# Side-chain substitutions in a minibinder against a DNA circularisation protein N-terminus

Target, the N-terminus of a DNA circularisation protein from Oscillospiraceae: MANTMQFNGFAFRYNPRKIEIGYSKTVKIIDMPFSAPIIQELGVRPRVIKGEGELFGADCIAQFERLQAEFLRNGSGRLLSPLCPPMYAFFTALKVIGEAGPLLLRYAFEFVEDKEAETSMNTQYAVVNGRAVMPS

Starting minibinder, 77 residues: VISIDYEEEFRKRLEGLSKEERIRYFEKLIRRARERGSPELKEGVRDYEERGADYITFERLAFVIFNVFLSRRLEAQ

Computed backbone of the complex, before any changes:
């Protein structure tokens, strides 16, 4: 279990000051004549991990550039955090907030869980010669 | 756990402290950073001392140091 946040090859030297995980479902609300609305559950949405913090040190801009490089990479990456078990996630937003000076750079980020990466790593059963075979 | 707020933890650590007690605590954090901090943290503290508060406030530096050591303790568990 990671106690300090990392994404791919970027490791924070200390955790963002705030980290949160958002959970949501997609629902459809159908208004009906003469009755209460019907609510259809369409599914649990991917988790959204948001946070903000500071990079500290004379190299704070260089630190940010390494984080930005991970943001610019195509596809999902491996997210480690103190809030939850490791997951694959898309790095979907990265901001500089306020001061970007010689010793301090404030940032914010957003990650979105890659549920397809978990699904594609799950086994699919195939029948070969009358027995199930785990795809790799 | 839905969220973690390390700034809230810092505020809780300061609860009940007088102004003088807070200043002593911040000075203690800076001493720890000089003695046991990573090379990067030690350099950052020296830079603060040379360049002054125009770049980072005394309390903000104390919070950064607090968060570094709190994060490190969590890794040790």
């Amino acid at each position: 279990m990671a106690n300090t946040m990392q994404f791919n090859g970027f490791a924070f030297r200390y955790n963002p000051r705030k980290i949160e995980i958002g959970y949501s479902k997609t629902v459809k609300i159908i208004d009906m004549p003469f009755s209460a609305p019907i609510i259809q559950e369409l599914g649990v949405r991917p988790r959204v991990i948001k946070g903000e913090g500071e990079l500290f040190g004379a190299d704070c801009i260089a630190q940010f550039e390494r984080l930005q490089a991970e943001f610019l990479r195509n596809g999902s990456g491996r997210l480690l955090s103190p809030l939850c078990p490791p997951m694959y996630a898309f790095f979907t937003a990265l901001k500089v907030i306020g001061e970007a000076g010689p010793l301090l750079l404030r940032y914010a980020f957003e990650f979105v869980e890659d549920k397809e990466a978990e699904t594609s790593m799950n086994t699919q059963y195939a029948v070969v010669n009358g027995r199930a075979v785990m795809p790799s | 756990v839905i969220s973690i707020d390390y700034e809230e933890e810092f505020r809780k650590r300061l609860e009940g402290l007088s102004k003088e007690e807070r200043i002593r605590y911040f000075e203690k954090l800076i001493r720890r950073a000089r003695e046991r901090g990573s090379p990067e943290l030690k350099e950052g503290v020296r830079d603060y001392e040379e360049r002054g508060a125009d770049y980072i406030t005394f309390e903000r530096l104390a919070f950064v140091i607090f968060n570094v050591f709190l994060s490190r303790r969590l890794e040790a568990q």

In the starting complex, the binder's short first strand paired with the target's R17 to I21 strand, through backbone hydrogen bonds extending to binder Y6. The binder's fourth helix covered target Y14, N15 and F56, while its third reached target R13 and L103.

All structures and outcomes described here were computed, and none was measured experimentally. Each design was made from the best one so far, called the template, and compared with it. Substituted positions always belong to the binder.

## E to L at position 7 and N to S at position 67

These two substitutions were predicted to weaken binding greatly, and no reliable pose emerged. In the template, E7 in the first helix formed a salt bridge with target R17, while N67 in the fourth touched target Y14 and hydrogen-bonded to the backbone of target N15. Leucine carries no charge and serine has a shorter reach, so either could have been responsible. Neither was kept.

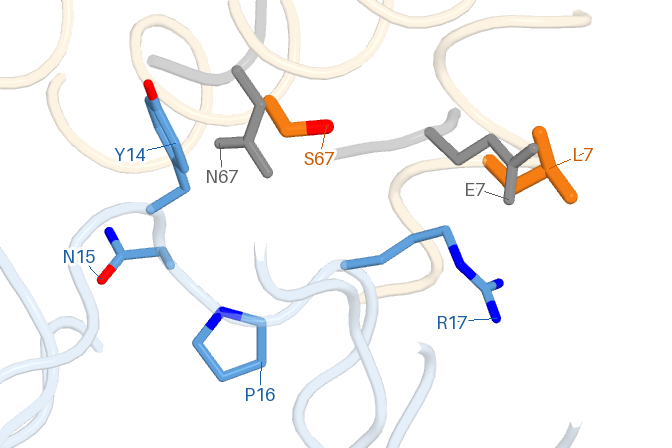
E7L and N67S beside target Y14, N15, P16 and R17, with old side chains in gray, new ones in orange and target residues in blue. Only one of the repeated predictions is pictured each time, with dashes for its possible hydrogen bonds; the text counts only contacts that most of the models share.

## D to L at position 5 and E to Q at position 7

This pair brought a large predicted loss and an uncertain placement, so it was discarded. Binder D5 had lain against target K18, and E7 had paired with target R17. Removing both negative charges plausibly left the binder poorly matched to this basic stretch.

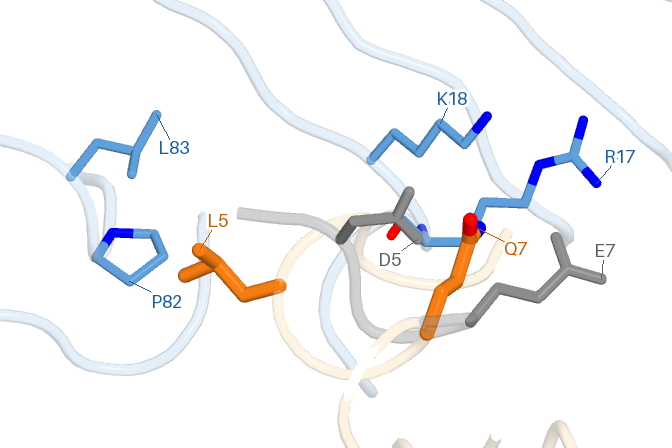
D5L and E7Q overlaid on the template's pose, near target R17 and K18.

## I to N at position 2 and F to Y at position 26

The modelled interface improved with these substitutions, and the design became the template. In the binder strand, N2 kept the backbone hydrogen bond that I2 had made with target I21. Position 26, in the second helix, had no lasting target contact as either residue. The contacts did not explain the gain.

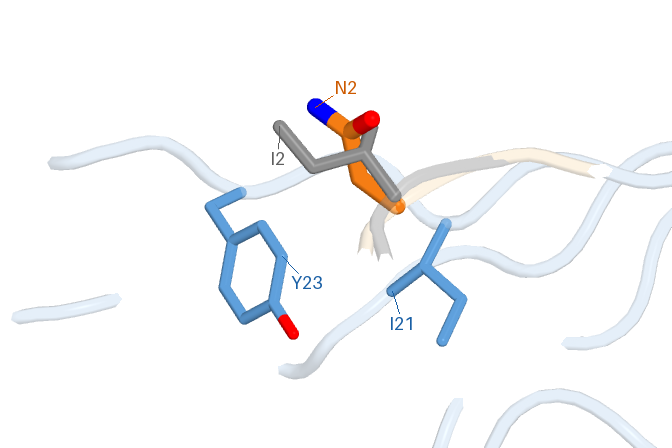
I2N near target I21 and Y23.

## I to V at position 4

Valine here was predicted to be harmless, but offered no advantage and was not adopted. It preserved the backbone bond to target I19 and the contact with target L83, and touched I19 in place of P82. Binder Y6 lost its hydrogen bond to target N15. Both side chains are branched, hydrophobic and suited to strands, which may explain the tolerance.

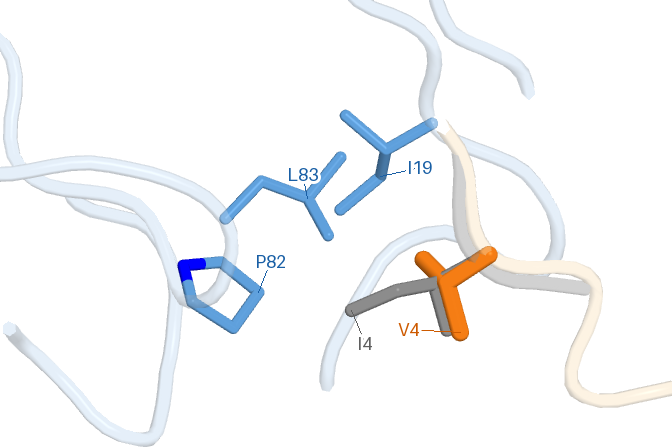
I4V among target I19, P82 and L83.

## V to I at position 64

This single substitution was predicted to strengthen binding and was carried forward. From the fourth helix, both valine and isoleucine rested against target Y14 and F56. With the partners unchanged, the extra carbon probably filled the space beside these aromatic rings more completely.

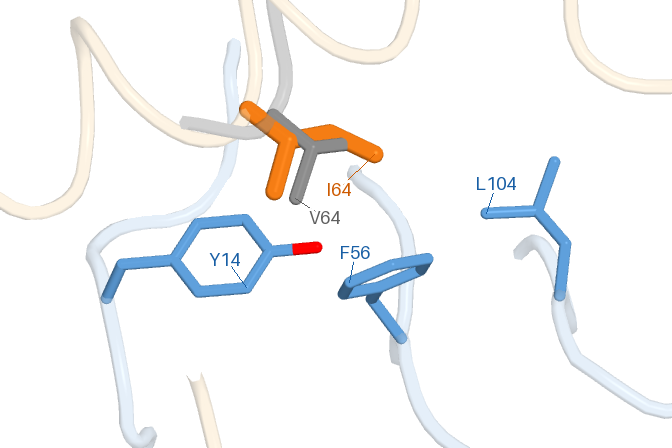
V64I beside target Y14, F56 and L104.

## L to Y at position 17 and R to E at position 51

Together these were predicted to be helpful, and both entered the template. Binder position 17, in a loop, made no consistent target contact before or after. In the third helix, R51 had grazed target A58 and L103, whereas E51 grazed target P102. Binder E75 also lost a backbone hydrogen bond to target N3. These marginal changes gave no clear reason for the gain.

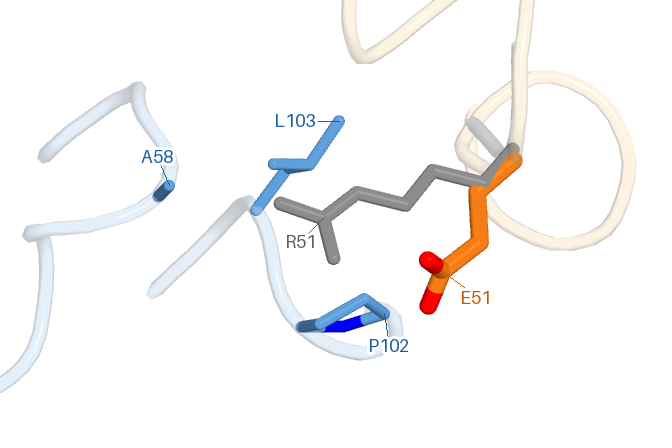
R51E near target A58, P102 and L103.

## E to D at position 7 and F to L at position 69

A predicted gain followed this pair, which was retained. D7 preserved the salt bridge with target R17 and also packed against it, perhaps because the shorter acid sat more snugly. Position 69, in the fourth helix, had no stable target contact either way. Elsewhere, binder I4 exchanged target P82 for I19, Y55 left target A100 and G101, D47 reached target G57, and E43 approached the similarly charged target D59. Neither substitution could be credited alone.

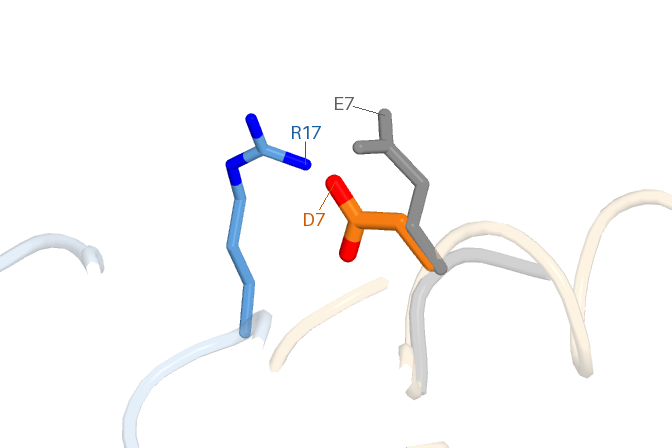
E7D beside target R17.

## I to Y at position 4 and Y to F at position 6

With these substitutions the modelled interface deteriorated sharply, and they were rejected. Y4 spread across target P16 to I19, P82 and L83, and hydrogen-bonded to the P16 backbone. F6 kept the backbone bond to target R17 but, lacking a hydroxyl, lost the bond to target N15. The binder shifted, and its D47 lost a hydrogen bond to the backbone of target A58. The bulky Y4 may have gained its contacts by displacing the binder.

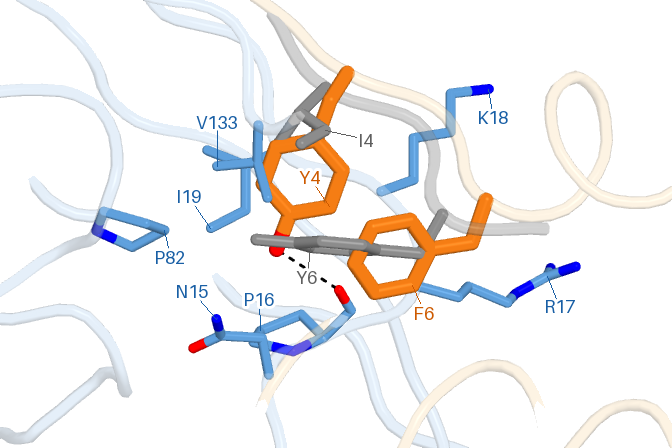
I4Y and Y6F near target N15 to I19 and P82.

## R to Q at position 60 and L to P at position 61

These neighbouring substitutions in the fourth helix were predicted to impair binding severely and were dropped. R60 had formed a salt bridge with target E54 and lain against target L104, which Q60 only brushed. P61 lost the leucine's contact with target F56. Proline also lacks the backbone NH that a helix uses, so distortion may have compounded these losses.

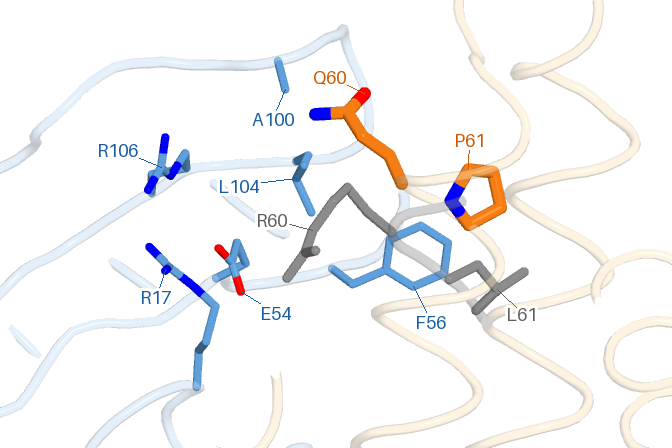
R60Q and L61P near target E54, F56 and L104.

## Y to W at position 6 and L to K at position 61

This combination was predicted to be very harmful, yielded no dependable pose and was set aside. Binder Y6 had fitted against target N15 and R17, hydrogen-bonding to both, and L61 had touched target F56. Tryptophan may have been too large for the first site, or charged lysine ill suited to the second.

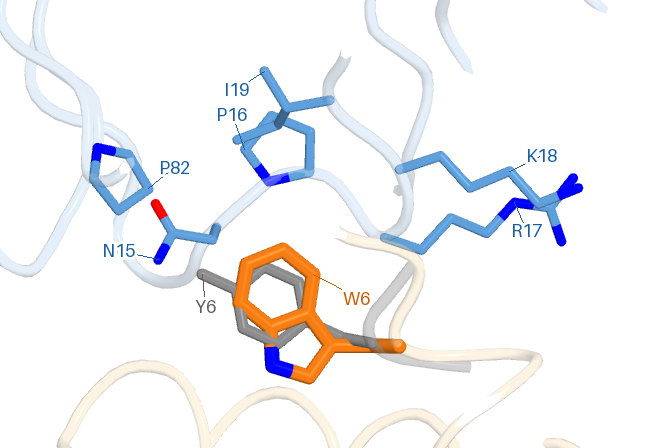
Y6W near target N15, P16 and R17.

## D to Y at position 7

Tyrosine alone produced a large predicted loss, so D7 stayed. The ring still lay against target R17, but the salt bridge disappeared, and new contacts from binder Y55 and I56 to target P102 and L104 did not compensate. Along with the earlier leucine and glutamine designs, this suggested that negative charge mattered here more than contact alone.

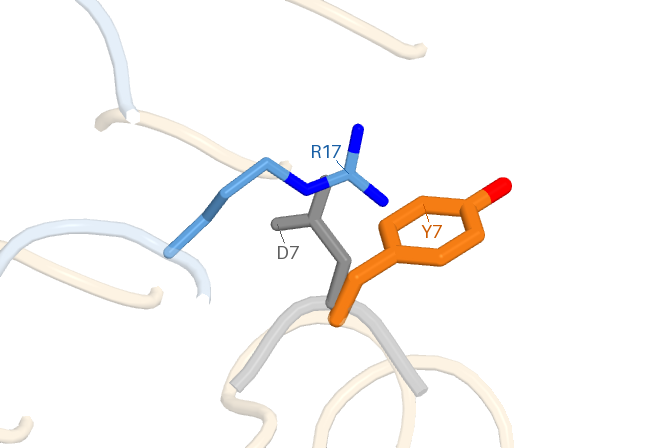
D7Y beside target R17.

## I to Y at position 4 and Y to D at position 6

Predicted binding weakened greatly with this pair, which could not be placed reliably and was not kept. Binder I4 had nestled against target I19 and L83, and Y6 against target N15 and R17. Although aspartate might complement an arginine, it could not supply the ring's packing surface. The bulk of Y4 was again a possible cause.

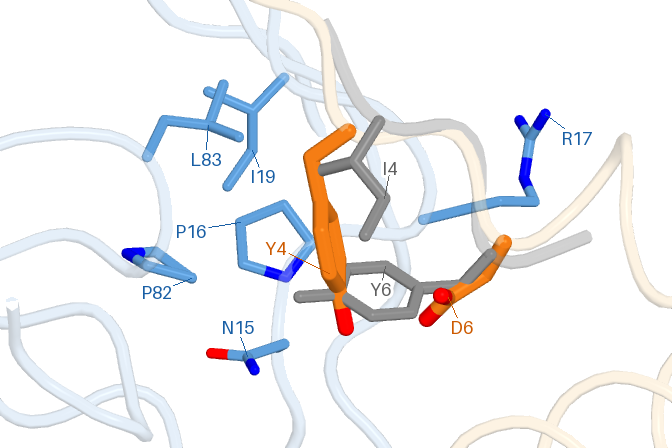
I4Y and Y6D near target N15, R17, I19 and L83.

## E to Q at position 43 and E to D at position 51

The modelled interface deteriorated markedly after these third-helix substitutions, and the template stood. Q43 removed the like-charge approach to target D59 but formed no lasting contact. D51 lost the packing that E51 had by then established on target P102 and L103, presumably through its shorter reach. Any relief of repulsion was evidently insufficient.

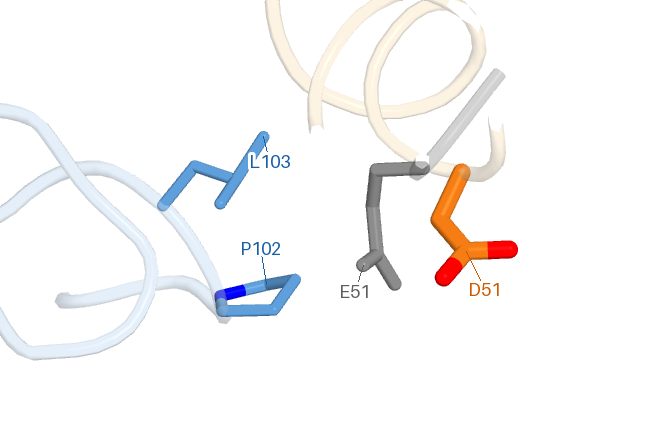
E51D near target P102 and L103.

## S to I at position 3 and I to N at position 4

These strand substitutions were predicted to be highly harmful, left the pose unresolved and were discarded. Binder S3 had touched target E20, and I4 the hydrophobic target I19 and L83. Placing isoleucine by the acid and a polar amide by the hydrophobic patch may have mismatched both sites.

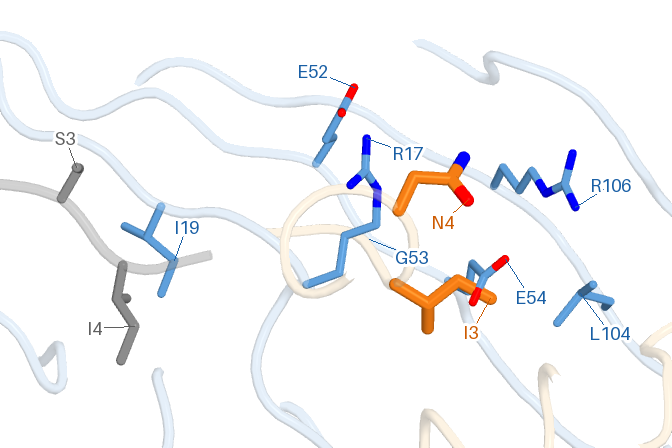
S3I and I4N overlaid on the template's pose, near target R17, I19 and E54.

## N to S at position 2 and G to A at position 44

Despite their small size, these substitutions brought a large predicted loss and were rejected. S2 maintained the backbone bond to target I21. In the third helix, A44 pressed against target F56, which glycine had only skimmed, while binder N67 lost its packing on target N15. The added methyl may have crowded the interface, but the contacts did not settle the cause.

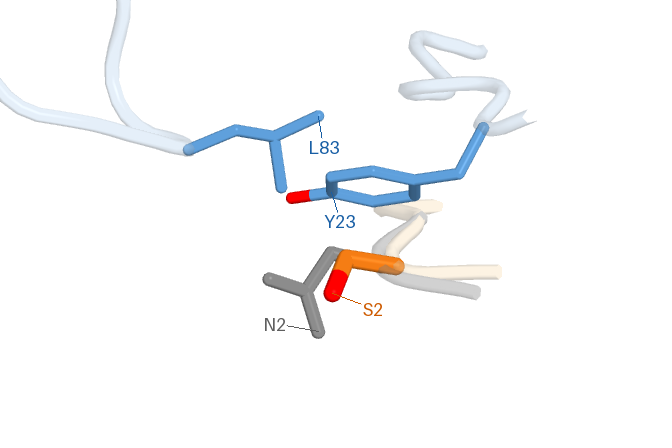
N2S near target Y23 and L83.

## Y to Q at position 6 and D to S at position 47

This design was predicted to impair binding severely, had no trustworthy pose and was not pursued. Glutamine removed the ring that had lain against target N15 and R17. Serine replaced D47, which had touched target G57 and A58 and hydrogen-bonded to the A58 backbone despite the nearby target D59. Either loss could have mattered.

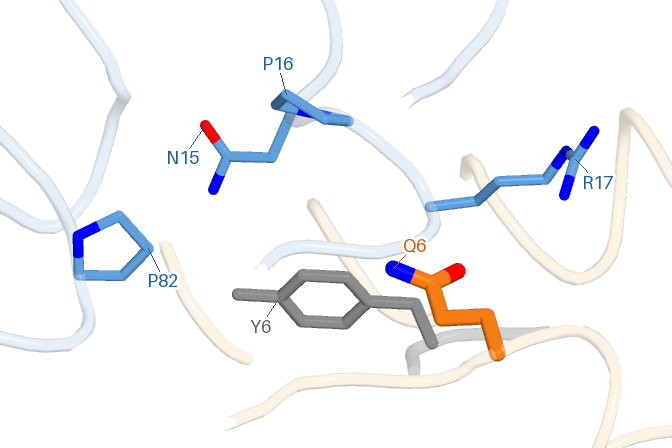
Y6Q near target N15, P16 and R17.

## S to Y at position 3 and L to H at position 41

A large predicted loss accompanied this pair, with no credible placement, and the template was unchanged. Tyrosine added bulk where binder S3 had met target E20. L41 had no persistent target contact, so histidine there might instead have disturbed the binder's third helix.

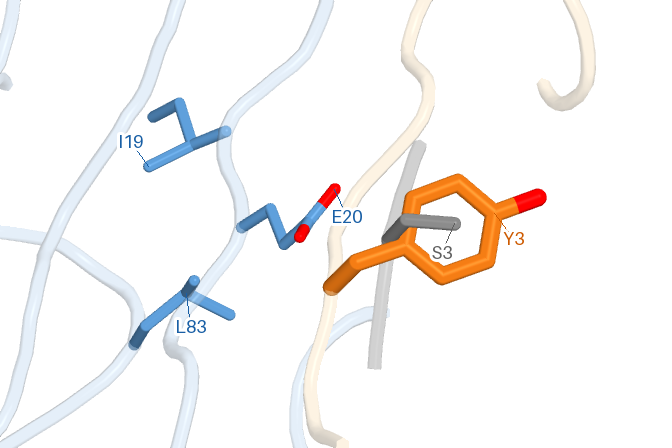
S3Y near target I19, E20 and L83.

## The final design and what the target favored

The best design carried I to N at position 2, E to D at 7, L to Y at 17, F to Y at 26, R to E at 51, V to I at 64 and F to L at 69. Its modelled interface was confident and greatly improved over the start.

Final sequence: VNSIDYDEEFRKRLEGYSKEERIRYYEKLIRRARERGSPELKEGVRDYEEEGADYITFERLAFIIFNVLLSRRLEAQ

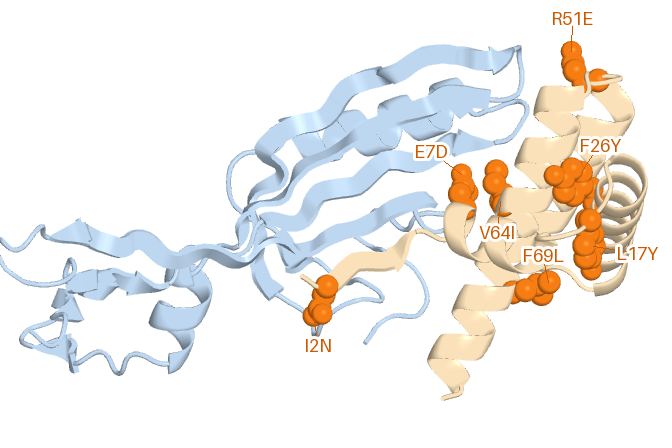
The final complex, with the target in pale blue, the binder in pale orange and side chains that differ from the start as orange spheres.

The predictions favored a binder strand paired with target R17 to I21, with a compact hydrophobic residue, isoleucine or valine, at position 4. They favored an acid at position 7 facing target R17, and isoleucine over valine at position 64 against target Y14 and F56.

Evidence from paired substitutions was less direct. It supported keeping Y6 and N67 at target N15, a small S3 by target E20, D5 by target K18, R60 opposite target E54 and L61 on target F56. In the third helix, it supported G44, D47 at the target A58 backbone and E51 reaching target P102 and L103.

The predictions argued against removing the charge at position 7 and, more tentatively, against replacing Y6, placing bulky or polar residues at position 4, or putting proline or lysine at position 61. Neither adding contacts nor removing a like-charge pair was enough to ensure a predicted gain.